Client: The target is a putative lipoprotein from Flavobacteriaceae, possibly a single domain of it.

Target sequence: MKKYLLLFLVISFLTSCGSDNLSNSKAEDIVTDCLAANPEQRTARFRIGKATFTKQDYDQELLQKYLKLADEDYLEMELVREITKGWQKGSKEYAIKLTEKSLEFMEEVPEKEGNATAKTFQYEVGEVLEVHETPATNTAEVKVNFKAVDITPFAIFSKKDPTEFWVKKLQFSKTSNGWKYCDNF

Starting minibinder: QSPLLFNEALAEQVRQYQDFLQHLEDRGVDDEEEIQERFREFMRQLGEDFTPEQLAALLAYIQQ

Here is the predicted structure of the unmutated complex.
Amino acid sequence: MKKYLLLFLVISFLTSCGSDNLSNSKAEDIVTDCLAANPEQRTARFRIGKATFTKQDYDQELLQKYLKLADEDYLEMELVREITKGWQKGSKEYAIKLTEKSLEFMEEVPEKEGNATAKTFQYEVGEVLEVHETPATNTAEVKVNFKAVDITPFAIFSKKDPTEFWVKKLQFSKTSNGWKYCDNF
Amino acid sequence: QSPLLFNEALAEQVRQYQDFLQHLEDRGVDDEEEIQERFREFMRQLGEDFTPEQLAALLAYIQQ
Repeated sequence: MKKYLLLFLVISFLTSCGSDNLSNSKAEDIVTDCLAANPEQRTARFRIGKATFTKQDYDQELLQKYLKLADEDYLEMELVREITKGWQKGSKEYAIKLTEKSLEFMEEVPEKEGNATAKTFQYEVGEVLEVHETPATNTAEVKVNFKAVDITPFAIFSKKDPTEFWVKKLQFSKTSNGWKYCDNF
Repeated sequence: QSPLLFNEALAEQVRQYQDFLQHLEDRGVDDEEEIQERFREFMRQLGEDFTPEQLAALLAYIQQ
């Protein structure tokens, strides 16, 4: 008795012609992959050790940020003296120390006094708002709304408010390997 | 206390001015409008301890 084994391999070549256009979704993926490869860790510098706070509004605003961190146990602050003479009369001098709780956020800590560097937040892609292609130059301008993530207590020292929109225009280039972006962020 | 001599007053004012400049640097103040506002406040505070003639000598020193 003959055994017949019929094996039909149907190889379906599904040719997917992807669009050469830069969609919002593709632009988002490209920026997200760039940030994943090179995270944009933001930092802030602030003084520890002895620091003098004048009665001027700028220094009082800064003092309130320090006092908030001290209240949350990220700093120890001790009033050392009040200045009684000269242009700084009425200013308060503090001795400022990092607590153990703060150390996970530090990138640089001076041995005694000076500027410490703390992690504040990272940016990630929030939303791609616009894509404007210029076919003549094989480029696109991509308007992206970035959001702050991994916000630390030390974000209070950041010049940028992490709760506000941060919108940037990014320049993409079309290459033989597709659309590319990964510039200095 | 004995009145300060004019040269001693200028020397003290210059020392306080240098201390003020160091404070601006330590705080990272680099905005020109903010620097001018802080300088006006510095001069106002300095005027509590020095005469108008002595302040004028400091201003002349700063501008040379």

Where is the site?

Consultant: The binder's helices 1 and 2 meet a target loop carrying W87, a helix carrying Y58, D59 and L62, and the stretch from T52 to Q56. All structures and binding outcomes here are computed, with no experiment behind them. Mutated positions are always the binder's, and the partners they touch are the target's.

Client: In helix 1, Q16 rests on G86 and W87 and hydrogen-bonds to W87's backbone. R27 bonds to T52's backbone, lies against Y58 and L62, and salt-bridges D59. Assess whether Q16R/R27S damages binding.

Consultant: It does; predicted binding suffers, and no reliable pose emerges. Serine is probably too short to cover arginine's patch, though Q16R may share the blame.

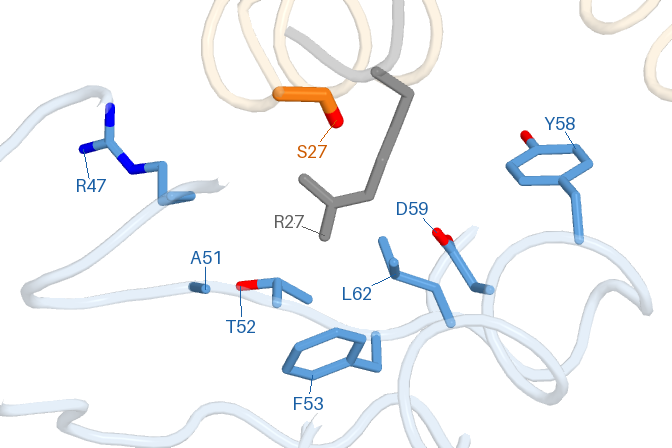
R27S near target T52, Y58, D59 and L62, with the old side chain gray, the new one orange and target residues blue. These views use one predicted model apiece and draw its polar contacts as dashes; some don't hold up in repeat predictions, and the text doesn't count them.

Client: F20 in helix 1 and F42 in helix 2 both lean on W87. Is F20Y/F42R worth pursuing?

Consultant: No, it is predicted to bind worse, and its placement is uncertain. A hydroxyl and a charge may disrupt the greasy surface that meets the tryptophan.

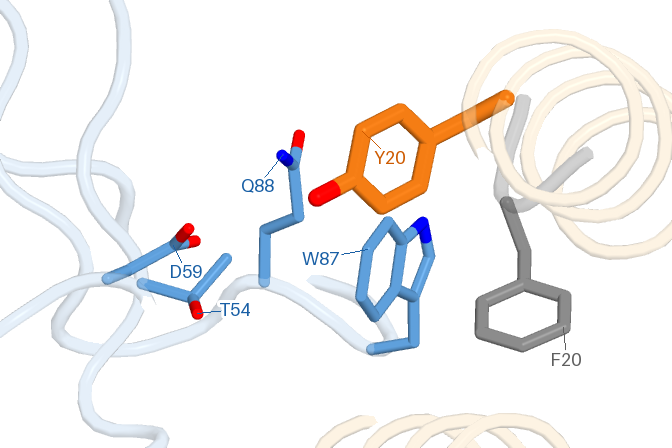
F20Y laid onto the earlier pose, near target D59 and W87.

Client: R27 reaches T52, Y58, D59 and L62, while R38 in helix 2 touches Y58. What does R27F/R38L do to the strength of the complex?

Consultant: It strengthens it greatly in the prediction, and this becomes the parent sequence. F27 nestles against R47, A51, T52, F53 and L62; L38 meets Q56 and Y58; and binder V29 gains Y58. Burying nonpolar surface seems to outweigh the lost salt bridge, though the mutations share the credit.

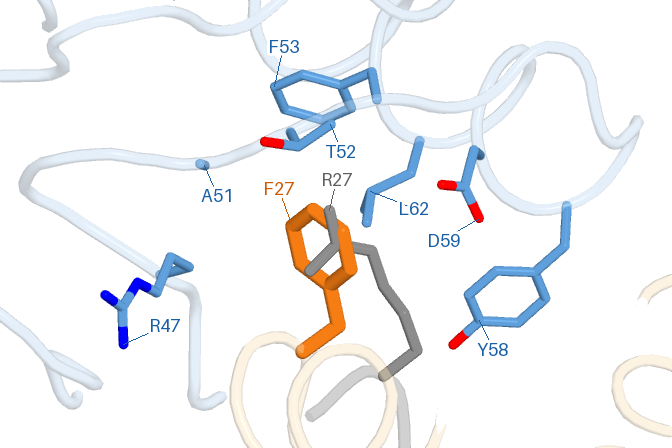
R27F among target R47, A51, T52, F53 and L62.

Client: D30, in a loop, only grazes K159, and F42 sits on W87. Assess whether D30L/F42Y damages binding.

Consultant: It does; predicted binding suffers badly, with no dependable pose. Losing an acid near lysine could hurt, as could adding a hydroxyl beside W87.

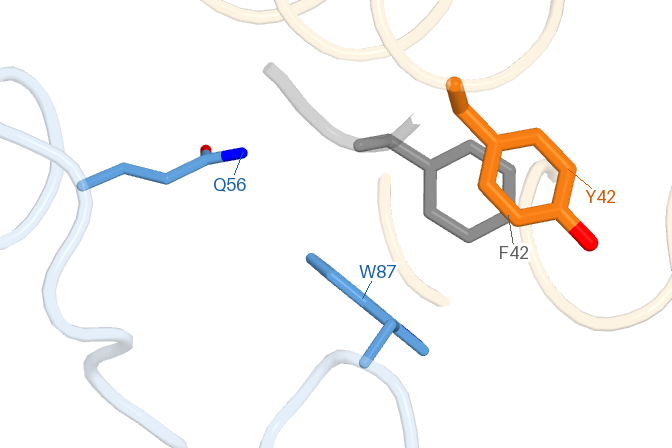
F42Y laid onto the earlier pose, near target Q56 and W87.

Client: Q16 holds the G86–W87 loop, and F20 touches W87. Is Q16M/F20H worth pursuing?

Consultant: No, it is predicted to bind far worse and finds no convincing pose. Methionine cannot reproduce glutamine's hydrogen bond, and histidine is more polar than phenylalanine; either could matter.

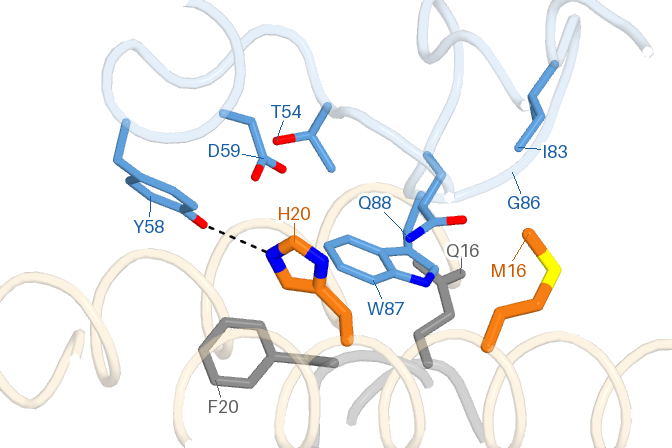
Q16M/F20H near target G86, W87 and Q88.

Client: F20 contacts W87, and loop residue V29 contacts Y58. What does F20Y/V29R do to the complex?

Consultant: It weakens it sharply in the model, leaving the pose unresolved. Both mutations put polar groups at nonpolar contacts with aromatic rings, a plausible cost.

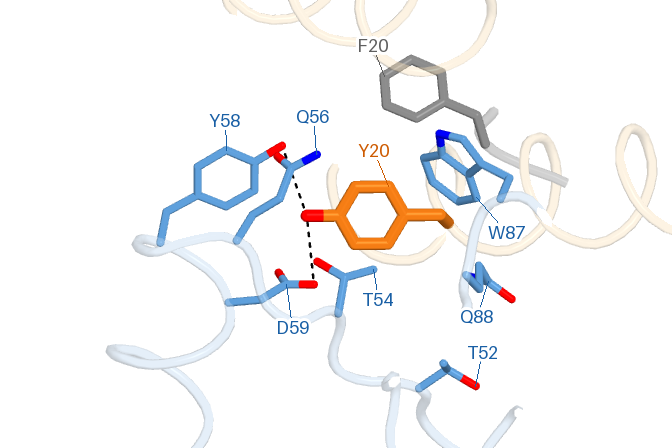
F20Y near target Y58, D59 and W87.

Client: D26 in helix 1 salt-bridges R47, and F42 rests on W87. Assess whether D26T/F42H damages binding.

Consultant: It does; predicted binding drops. T26 makes a backbone hydrogen bond with N115, and H42 touches Q56 and W87. However, the R47 bridge goes, and binder Q16 and F20 lose W87, so a looser hold on that ring may contribute.

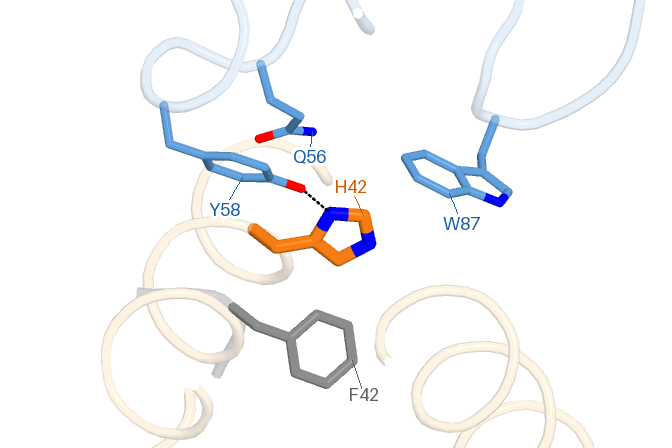
F42H near target Q56, Y58 and W87, with the old binder laid onto the new pose.

Client: F20 and F42 both press on W87. Is F20W/F42N worth pursuing?

Consultant: No, it is expected to bind worse. Both new residues touch W87 and hydrogen-bond to Q56, but the binder shifts: its Q16 and H23 stop packing against W87, and its F27 leaves A51. The added bonds apparently don't repay that disturbance.

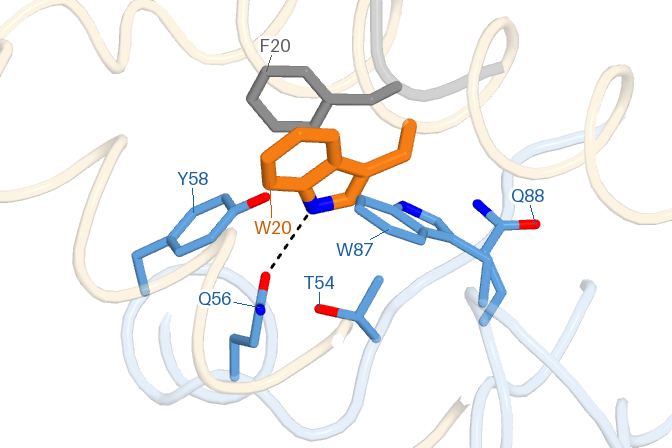
F20W near target Q56 and W87.

Client: D19 in helix 1 now just brushes W87, while E48 in helix 2 salt-bridges K89. What does D19S/E48D do to the complex?

Consultant: It strengthens it in the prediction, giving a new parent sequence. S19 hydrogen-bonds to W87, D48 hardly reaches K89, and binder D30 gains a bridge to K159. A small neutral hydroxyl may suit the tryptophan's edge, but neither mutation is tested alone.

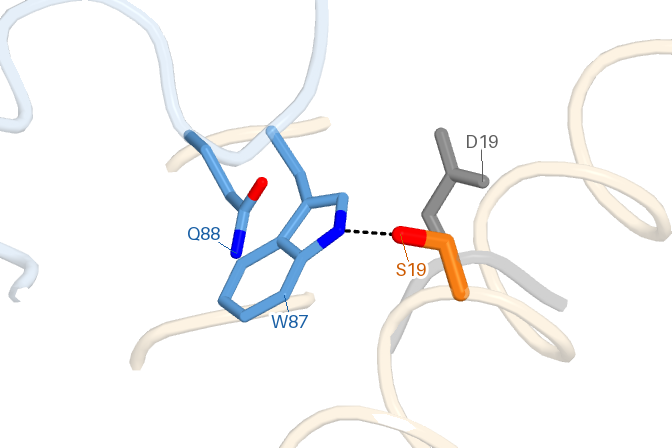
D19S beside target W87 and Q88.

Client: E25 in helix 1 skims N115, and F42 lies on W87. Assess whether E25K/F42Y damages binding.

Consultant: It does; predicted binding falls steeply. K25 remains marginal, while Y42 touches Q56, Y58 and W87 and bonds to D59. Yet binder Q16 loses G86 and its bond to W87, and binder V29 loses Y58. Accommodating the hydroxyl may pull other contacts apart.

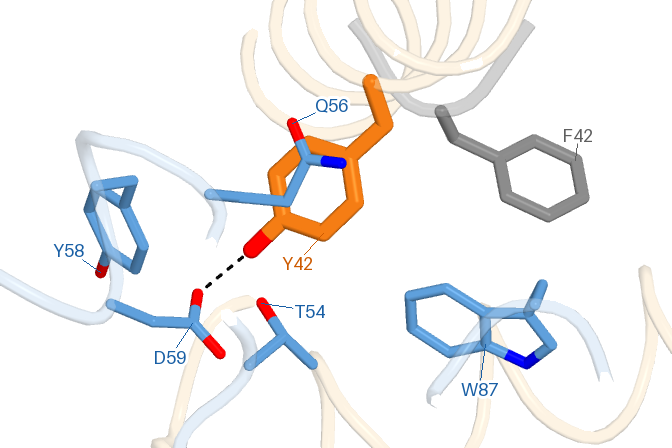
F42Y near target Q56, Y58, D59 and W87, with the old binder laid onto the new pose.

Client: H23 in helix 1 hydrogen-bonds to D59 and Q88 and touches W87. Q45 in helix 2 also touches W87. Is H23F/Q45M worth pursuing?

Consultant: No, predicted binding is much worse, with no trustworthy pose. Phenylalanine keeps a ring but cannot make histidine's hydrogen bonds, which is the likely problem.

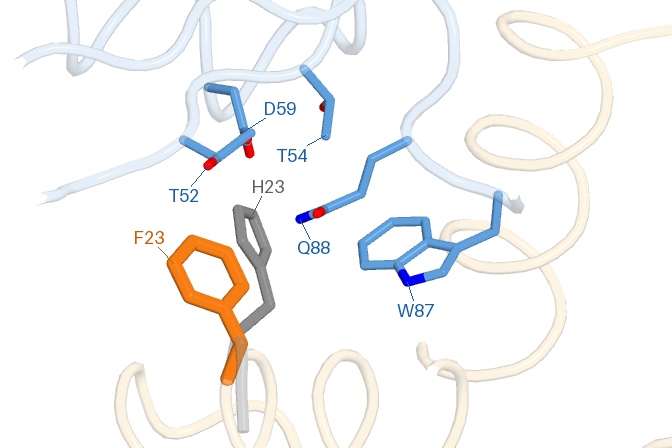
H23F laid onto the earlier pose, near target D59, W87 and Q88.

Client: L38 lies against Q56 and Y58, with a backbone hydrogen bond to Q56, and Q45 meets W87. What does L38R/Q45M do to the complex?

Consultant: It strengthens the modelled complex, and we carry it forward. R38 keeps leucine's contacts, adding a hydrogen bond to Q56 and a salt bridge to D59. M45 spans Q56 and W87, where a flexible nonpolar chain plausibly fits well. Its presence here also points to H23F as the previous design's problem.

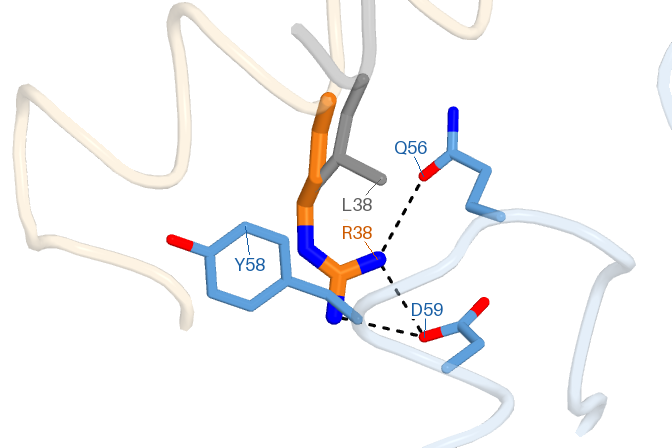
L38R beside target Q56, Y58 and D59.

Client: S19 bonds to W87, and R38 engages Q56, Y58 and D59. Assess whether S19D/R38W damages binding.

Consultant: It does; predicted binding declines. D19 still bonds to W87, and W38 touches Q56, Y58, D59 and W87, but the salt bridge and Q56 hydrogen bonds vanish. Bulk may be a poor substitute, or the restored charge at 19 may cost something.

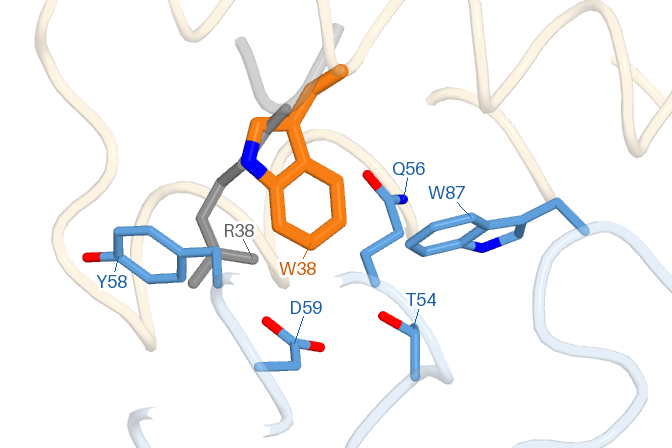
R38W among target Q56, Y58, D59 and W87.

Client: H23 touches T54 and W87 and bonds to D59, which R38 salt-bridges. Is H23E/R38W worth pursuing?

Consultant: No, it is predicted to bind far worse, and no firm pose appears. D59 loses both partners and would face another acid, which probably repels it.

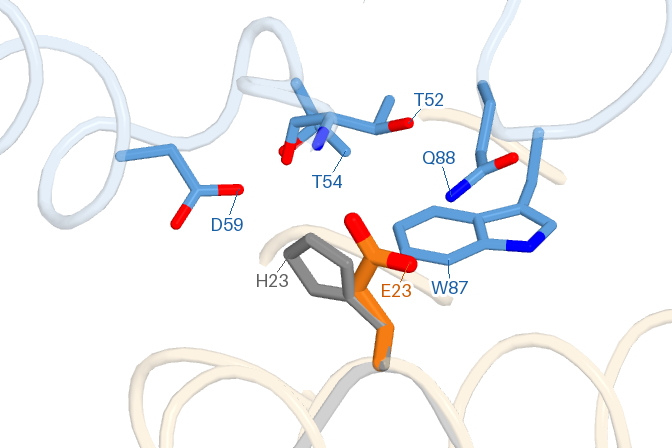
H23E laid onto the earlier pose, near target T54, D59 and W87.

Client: E37 in helix 2 rests on Y58, and R38 holds Q56, Y58 and D59. What does E37D/R38L do to the complex?

Consultant: Nothing notable in the prediction, so the parent sequence stays. D37 has no lasting contact, while L38 still lies against Q56 and Y58. Binder V29 regains Y58 and binder H23 bonds to Q88, perhaps compensating. The R38 salt bridge therefore looks dispensable, hinting that M45 contributed to the earlier gain.

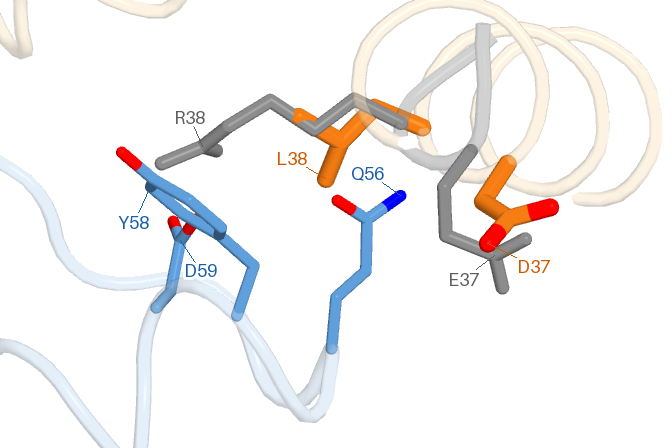
E37D/R38L near target Q56, Y58 and D59.

Client: H23 meets T54, D59 and W87, and M45 covers Q56 and W87. Assess whether H23E/M45K damages binding.

Consultant: It does; predicted binding suffers heavily. Both residues still touch W87, but E23 sits close to the like-charged D59 and K45 loses Q56. Repulsion is a likely cause, possibly compounded by lysine's charge near the ring.

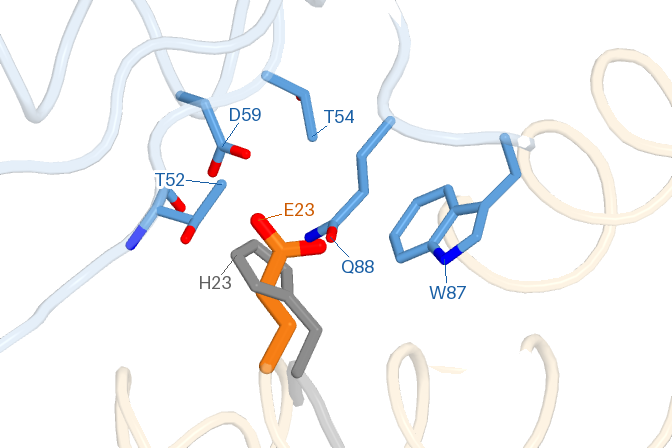
H23E near target T54, D59 and W87.

Client: Which design is best overall?

Consultant: The one carrying D19S/R27F/Q45M/E48D, with position 38 back to arginine. Its predicted binding is far better than the start's, and its modelled interface is confident.

Best sequence: QSPLLFNEALAEQVRQYQSFLQHLEDFGVDDEEEIQERFREFMRMLGDDFTPEQLAALLAYIQQ

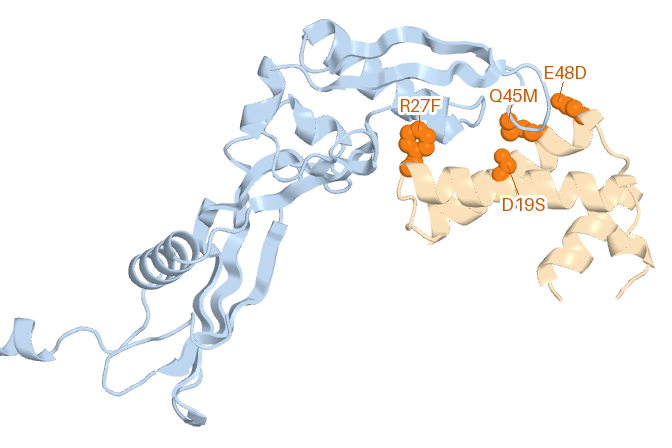
The final complex, with the target pale blue, the binder pale orange and side chains that differ from the start as orange spheres.

Client: What does this target want from a binder?

Consultant: The predictions favor surrounding target W87 with binder F20, F42 and M45, with hydrogen bonds from Q16 and S19. They favor phenylalanine at binder 27, against target A51, F53 and L62, and histidine at 23 to bond with target D59. Binder 38 accepts arginine or leucine against target Q56 and Y58. At the rim, binder acids pair with target K89 and K159.

Because the mutations come in pairs, individual effects remain inferences. Still, the predictions argue against glutamate or phenylalanine at binder 23, tryptophan at 38, and more polar replacements for F20 or F42, even when those add contacts.